The target is a bacterial minor capsid protein, or possibly one domain of it. Its binding site is mostly helical, with contributions from nearby loops, and the binder is a nanobody (VHH).

Target sequence: MKTRKIKLRSIVKSHLPNKKWDAKFVYPNGNEKVVPFGARKNVNGKWVDMSDFTKHKNVTRKQRYLNRHSGMGEHWNKPDTPGALSKWILWNKPTLKASIADFKKRFNL

Starting nanobody: QVQLVESGGGLVQAGGSLRLSCAASGSIFSIYPNGWYRQAPGKQRELVAAIVSDGTTGYADSVKGRFTLSRDNAKNTVYLQMNSLKPEDTAVYYCNVIMDRVYWGQGTQVTVSS

Computed backbone of the complex, before any changes:
């Protein structure tokens, strides 16, 4: 079956040390794009994940994150951007699995 | 377009109560995270209380035990019940909803006299 829309092929651990995940997209023309998302920080020479809602599940931290990032020029309606991936996968539902399922449904991926 | 309208503000004595309302133009509060912020003169806007789609609430430490969020899905409205009000609660109160972007109301003034 030919794809008529953008498809989300996979979300896997990122190839970048400072990112949590790589989202892999396939476009109608067959081109692929890898979008790294989710911050990690270097602490004393060791890379560690920065927290997110799927980890802490704290509603006020979620609200503060989303409110702060709304003013940073992110395009939350474009699913193949780092800001949208972070918002919908890391700061949406309390688990990664539930957030990925919601993201695919929301954007028809 | 989403429109949010706050109401219920006013002048109240310290120790008193007010109930703020935020009405939405559509059925969005049961789907999307939303919350209340406040901004006192010369200060930054700060989060007061938040509610997510499953009804889970969170509160800033400064208002815990005094303020309560609730939601009426039939009326597309969220409420902030503010009890034991203090002069430091004086601010313009804003509601928001977080969808593909953040939508804000125009705010309602709350003034607590000593």
């Amino acid at each position: 079956m030919k794809t008529r829309k953008i498809k989300l092929r996979s979300i896997v651990k990122s190839h970048l040390p400072n990112k949590k995940w790589d989202a892999k997209f396939v476009y109608p023309n067959g081109n692929e794009k890898v979008v790294p998302f989710g911050a990690r920080k270097n602490v004393n020479g060791k890379w560690v994940d920065m927290s997110d809602f799927t980890k802490h599940k704290n509603v006020t931290r979620k609200q503060r994150y989303l409110n702060r990032h709304s003013g940073m020029g992110e395009h939350w309606n474009k699913p193949d951007t780092p800001g949208a991936l972070s918002k919908w996968i890391l700061w949406n539902k309390p688990t990664l699995k539930a957030s990925i399922a919601d993201f695919k449904k929301r954007f028809n991926l | 377009q989403v429109q949010l309208v706050e109401s219920g503000g006013g002048l109240v004595q310290a120790g008193g109560s007010l109930r703020l309302s935020c009405a939405a133009s559509g059925s969005i509060f049961s789907i999307y995270p939303n919350g209340w912020y406040r901004q006192a003169p010369g200060k930054q806007r700060e989060l007061v209380a938040a509610i997510v789609s499953d009804g889970t609430t969170g509160y800033a430490d400064s208002v815990k035990g005094r303020f309560t969020l609730s939601r009426d899905n039939a009326k597309n409205t969220v409420y902030l019940q503010m009890n034991s009000l203090k002069p430091e609660d004086t601010a313009v109160y804003y509601c928001n909803v977080i969808m593909d972007r953040v939508y804000w109301g125009q705010g309602t003034q709350v003034t607590v006299s000593s």

Numbering runs sequentially along each chain. The nanobody initially lies against the target helix spanning V59 to S70, with CDR3 reaching target W76 and K87. Each trial mutates the parent sequence, the best nanobody so far. All structures, gains, losses and neutral effects are computational estimates, not measurements.

Trial 1 changes V to Y at position 52, where CDR2 rests against target V59. The variant ranks lower. It has no reliable pose, so crowding by the ring is only a possibility.

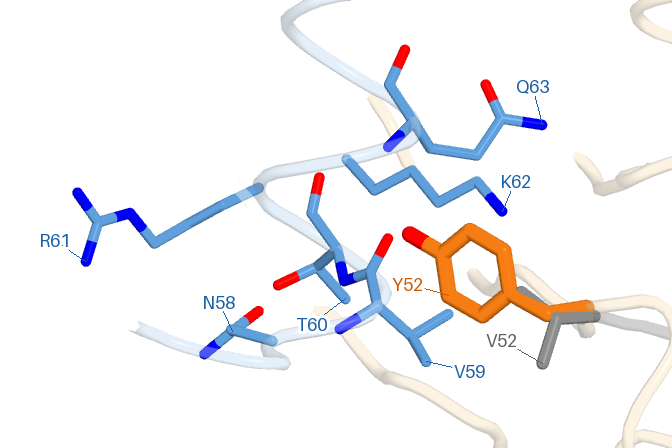
V to Y at position 52, overlaid on the parent pose near target V59 and K62, with the old side chain gray, the new orange and target residues blue. Throughout, dashed lines are the polar contacts of just the one model drawn; a bond that most other predictions lack is treated as absent in the text.

Trial 2 combines V to L at position 52 with G to R at position 58, a CDR2 glycine that grazes target V59 and T60. Predicted binding is reduced. Placement is uncertain, and neither mutation can be blamed alone.

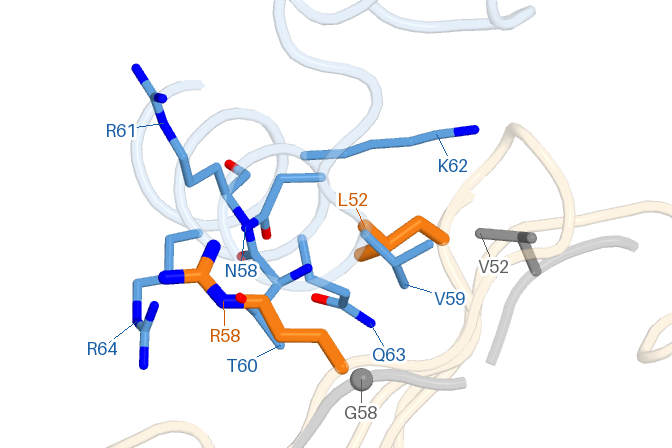
V to L at position 52 and G to R at position 58, overlaid on the parent pose near target V59 and T60.

Trial 3 pairs V to R at position 52 with D to R at position 100, where CDR3 brushes target W76 and K87. This pair ranks lower. No clear pose emerges, but added positive charge may suit this lysine-rich site poorly.

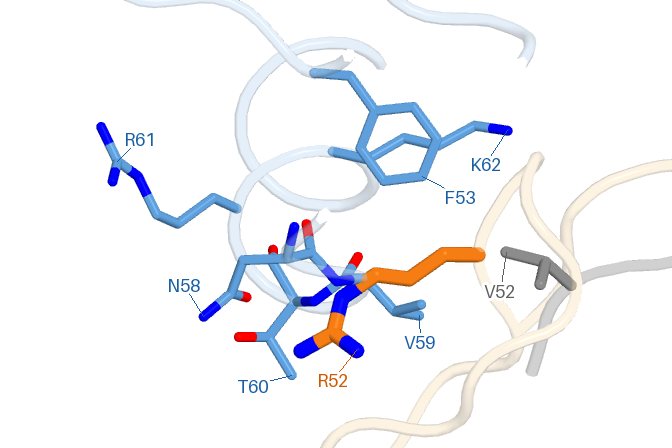
V to R at position 52, overlaid on the parent pose near target V59 and K62.

Trial 4 introduces N to Y at position 34 and I to W at position 98. The CDR1 asparagine scarcely reaches target Q63, while the CDR3 isoleucine lies against target Q63, L66 and W76. Predicted binding is reduced. The pose is unresolved, perhaps because the added bulk does not fit.

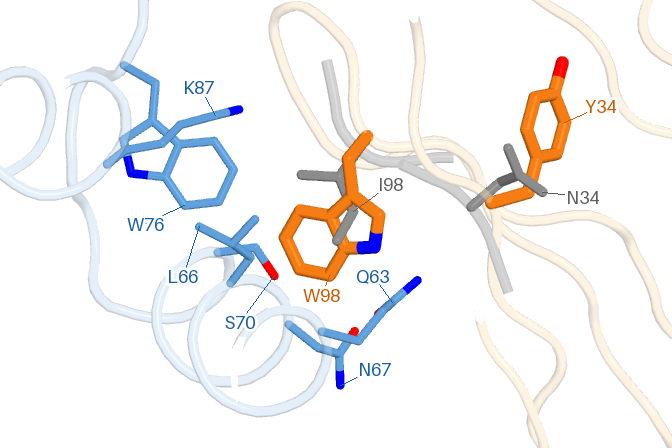
N to Y at position 34 and I to W at position 98, overlaid on the parent pose near target Q63, L66 and W76.

Trial 5 changes P to M at position 33 and M to F at position 99. The CDR1 proline contacts target K62, and the CDR3 methionine makes a backbone hydrogen bond to target K87. The variant ranks higher and becomes the parent sequence. Binder M33 spans target V59, K62 and Q63, and F99 keeps the backbone bond. Binder Y32 gains contact with target W88, while binder W104 leaves target N67. Either broader packing or a better-seated CDR3 could be responsible.

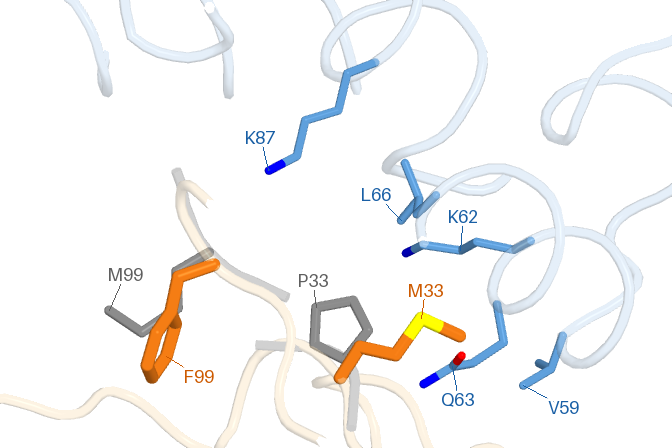
P to M at position 33 and M to F at position 99, with target V59, K62, Q63 and K87.

Trial 6 combines V to G at position 52, where valine now touches target V59 and K62, with F to M at position 99, beside target K87. The combination ranks lower. Glycine holds no stable contact, although the K87 bond survives and binder W104 regains target N67. Either mutation may contribute.

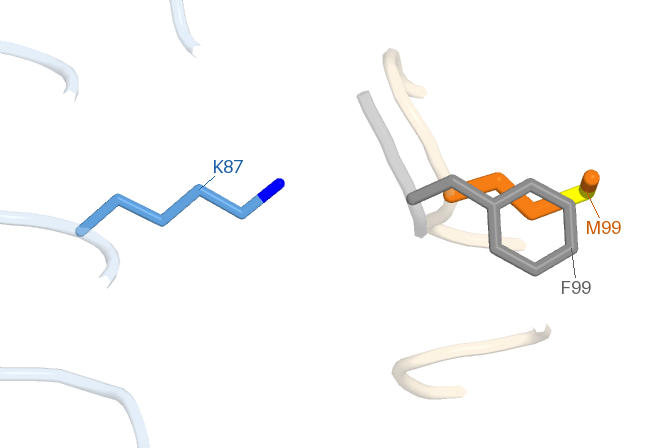
F to M at position 99, with target K87.

Trial 7 changes T to Y at position 57, a CDR2 residue in marginal contact with target V59. Predicted binding is reduced. No dependable pose is available to explain why.

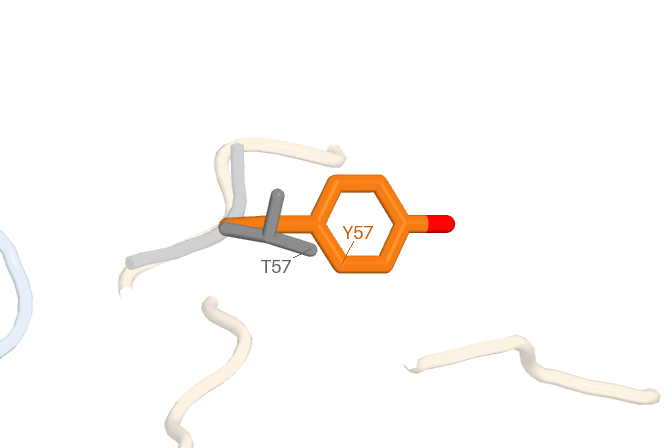
T to Y at position 57, with no target residue near enough to draw.

Trial 8 changes Y to E at position 32 in CDR1, where tyrosine lies against target W88 and hydrogen bonds to target R106. Predicted binding is essentially unchanged, and the parent sequence stays. Glutamate only skims target K62, N92, K93 and R106. Contacts gained by binder V102 and W104, with target W76 and N67 respectively, may compensate.

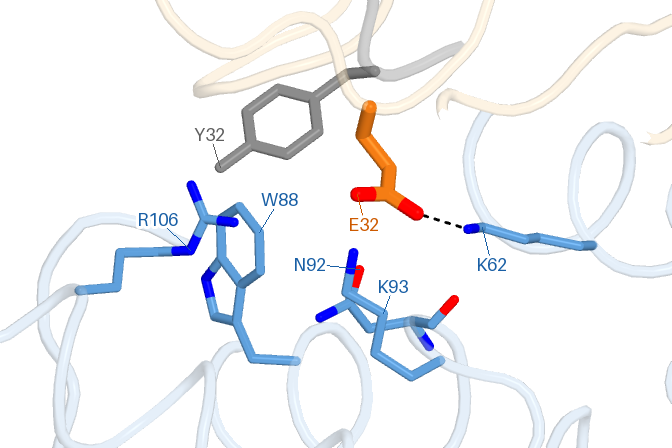
Y to E at position 32, with target K62, W88 and R106.

Trial 9 changes G to D at position 58, at the fringe of target V59 and T60. The variant ranks far lower. It cannot be placed reliably; the position may lack room for a side chain or need glycine's flexibility.

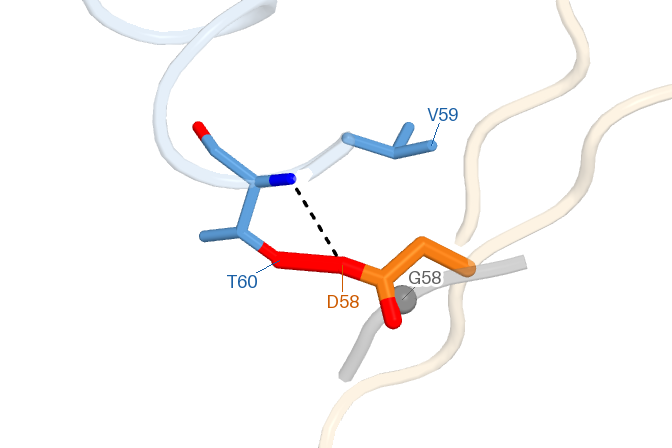
G to D at position 58, with target V59 and T60.

Trial 10 changes V to P at position 52, against target V59 and K62. Predicted binding is reduced. Proline keeps only V59, while binder T56 loses target V59 and binder Y32 loses target W88. Its constrained backbone may distort CDR2.

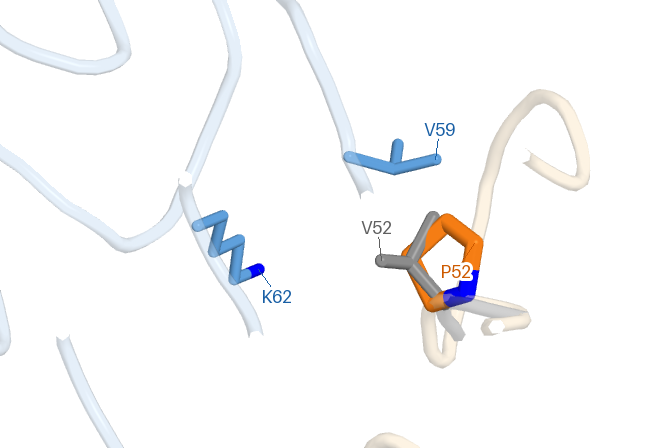
V to P at position 52, with target V59 and K62.

Trial 11 changes G to R at position 35, where CDR1 lightly touches target Q63. Predicted binding is sharply reduced. The pose is uncertain, but a long side chain plausibly obstructs the target helix.

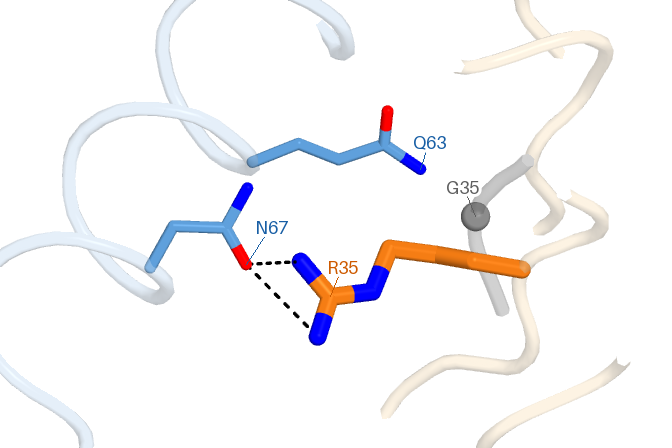
G to R at position 35, with target Q63 and N67.

Trial 12 pairs G to L at position 35 with T to L at position 57, which graze target Q63 and V59 respectively. The pair ranks far lower and has no reliable pose. This fits a shortage of space at position 35, though the second mutation may contribute.

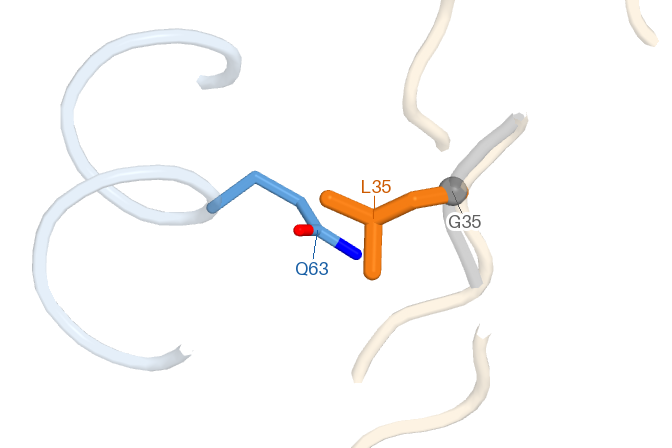
G to L at position 35, overlaid on the parent pose near target Q63.

Trial 13 changes D to Y at position 100, where aspartate hardly engages target W76 and K87. Predicted binding is improved, and the mutation is carried forward. Tyrosine settles against target N77, W88 and F107. Binder F99, V102 and W104 also gain contacts with target W88, W76 and N67, respectively. The ring probably covers an aromatic patch that a short, charged side chain leaves unused.

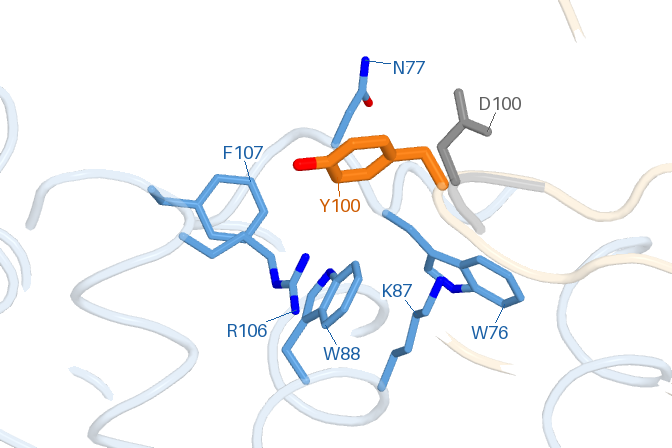
D to Y at position 100, with target N77, W88 and F107.

Trial 14 changes V to D at position 52, against target V59 and K62. The variant ranks higher and becomes the parent sequence. Aspartate retains both contacts and forms a salt bridge with K62, although binder Y32 loses target W88. A compact acid apparently complements the lysine while preserving the fit.

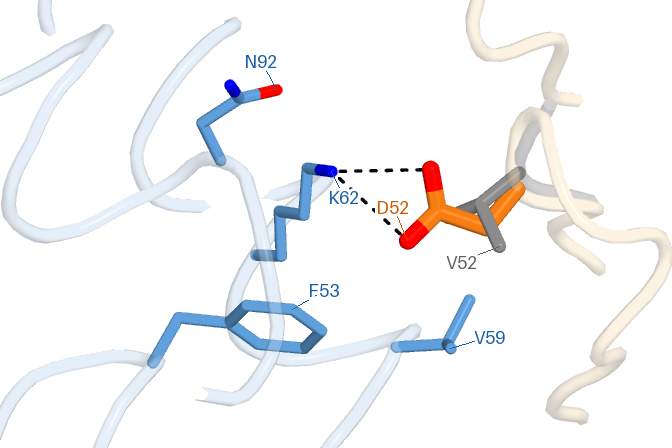
V to D at position 52, with target V59 and K62.

Trial 15 changes M to P at position 33, removing the methionine that spans target V59, K62 and Q63. The ranking is about the same, so methionine stays. Proline merely brushes Q63, while binder A50 gains target V59 and T60. Methionine's broader packing thus seems dispensable in this background.

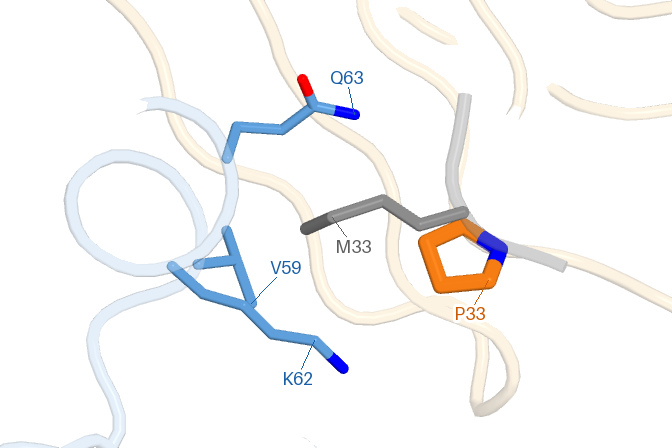
M to P at position 33, with target V59, K62 and Q63.

Trial 16 changes only F to M at position 99, whose backbone bonds to target K87. Predicted binding is reduced. The bond persists, so the contacts do not explain the loss. Together with trial 15, this points to phenylalanine as the likelier source of the gain in trial 5.

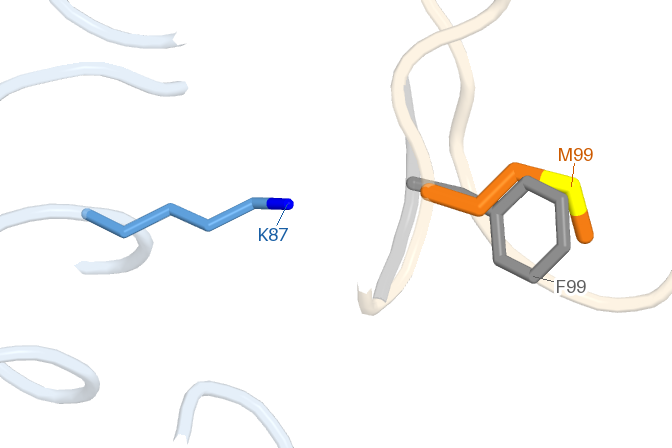
F to M at position 99, with target K87.

Trial 17 changes F to I at position 99, again beside target K87. This variant ranks lower. The backbone bond disappears, binder Y100 loses target W88 and F107, and binder V102 loses target W76. Binder Y32 meanwhile engages target K62 and L66. Branching close to the backbone may shift CDR3 away from the aromatic patch.

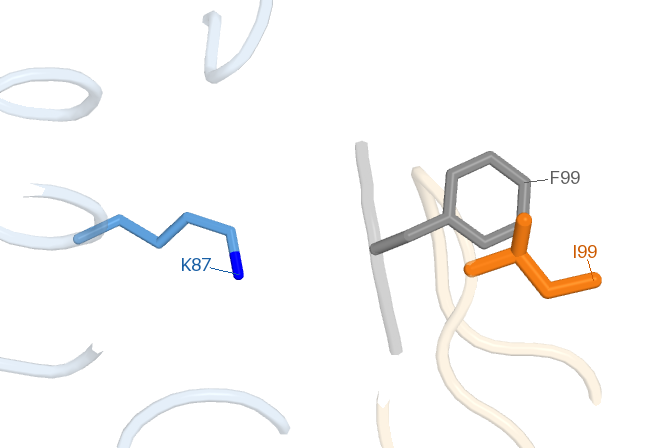
F to I at position 99, with target K87.

Trial 18 combines A to P at position 50 with T to M at position 56, CDR2 residues that contact target Q63 and V59 respectively. Predicted binding is greatly reduced. No trustworthy pose results; proline might disturb the strand entering CDR2, but its effect is not isolated.

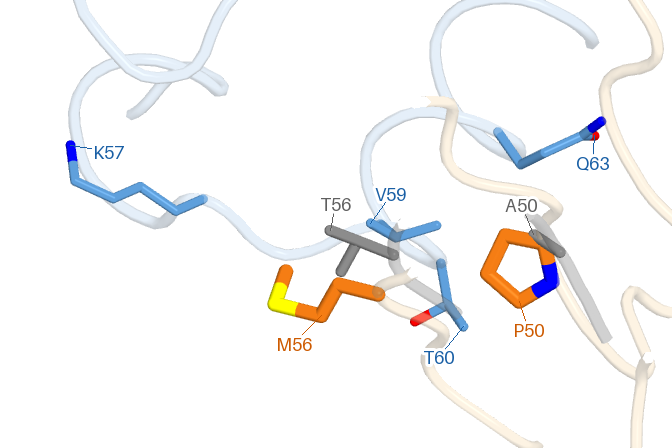
A to P at position 50 and T to M at position 56, overlaid on the parent pose near target V59 and Q63.

Trial 19 changes T to L at position 56, against target V59, and I to H at position 98, against target Q63 and L66. The variant ranks far lower. Leucine keeps V59, and histidine touches L66 while hydrogen bonding to target Q63 and N67. Binder D54 gains a salt bridge to target K93 and binder N96 a hydrogen bond to N67, but binder D52 loses its packing against target K62. The new polar contacts may not repay the cost of burying histidine, though either mutation could be responsible.

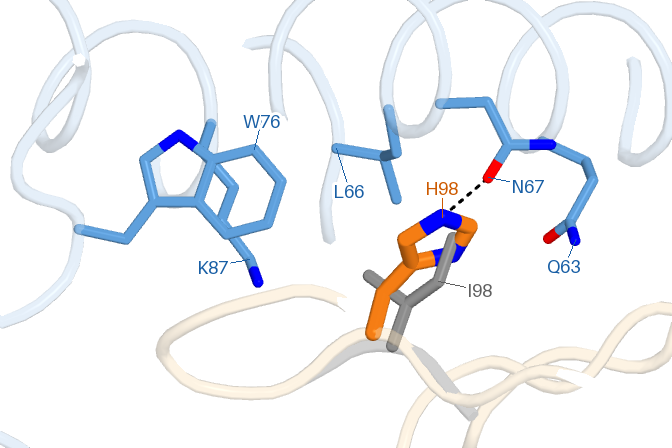
I to H at position 98, with target Q63, L66 and N67.

The best design comes from trial 14 and carries M33, D52, F99 and Y100. It ranks far higher than the start, and its interface is predicted with confidence.

Final nanobody: QVQLVESGGGLVQAGGSLRLSCAASGSIFSIYMNGWYRQAPGKQRELVAAIDSDGTTGYADSVKGRFTLSRDNAKNTVYLQMNSLKPEDTAVYYCNVIFYRVYWGQGTQVTVSS

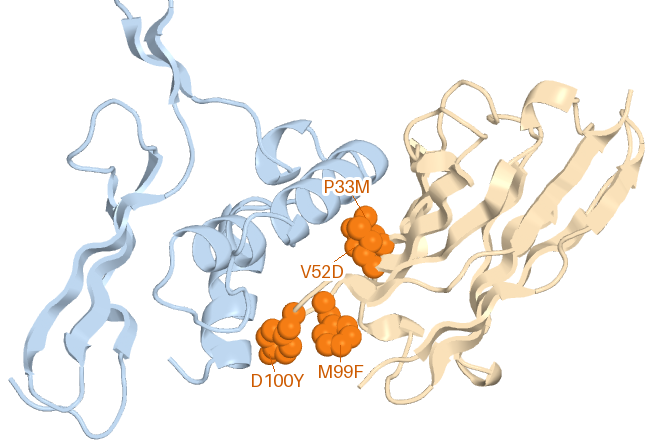
The final complex, with the target pale blue, the binder pale orange and side chains differing from the start as orange spheres.

The predictions favor a binder that fits closely around target Q63, with hydrogen bonds from binder Y37 and N96 and nonpolar packing from binder L47, A50 and I98. On one side, they favor a short acid at position 52 to pair with target K62. On the other, they favor phenylalanine at position 99, with its backbone bonded to target K87, and tyrosine at position 100 against target W88 and F107. Binder positions 32 and 33 tolerate the alternatives tried.

The predictions disfavor replacing the glycines at positions 35 and 58, and placing tyrosine or proline at 52, tyrosine at 57, or methionine or isoleucine at 99. Binder A50, T56 and I98 also appear best retained, although that evidence comes only from paired mutations.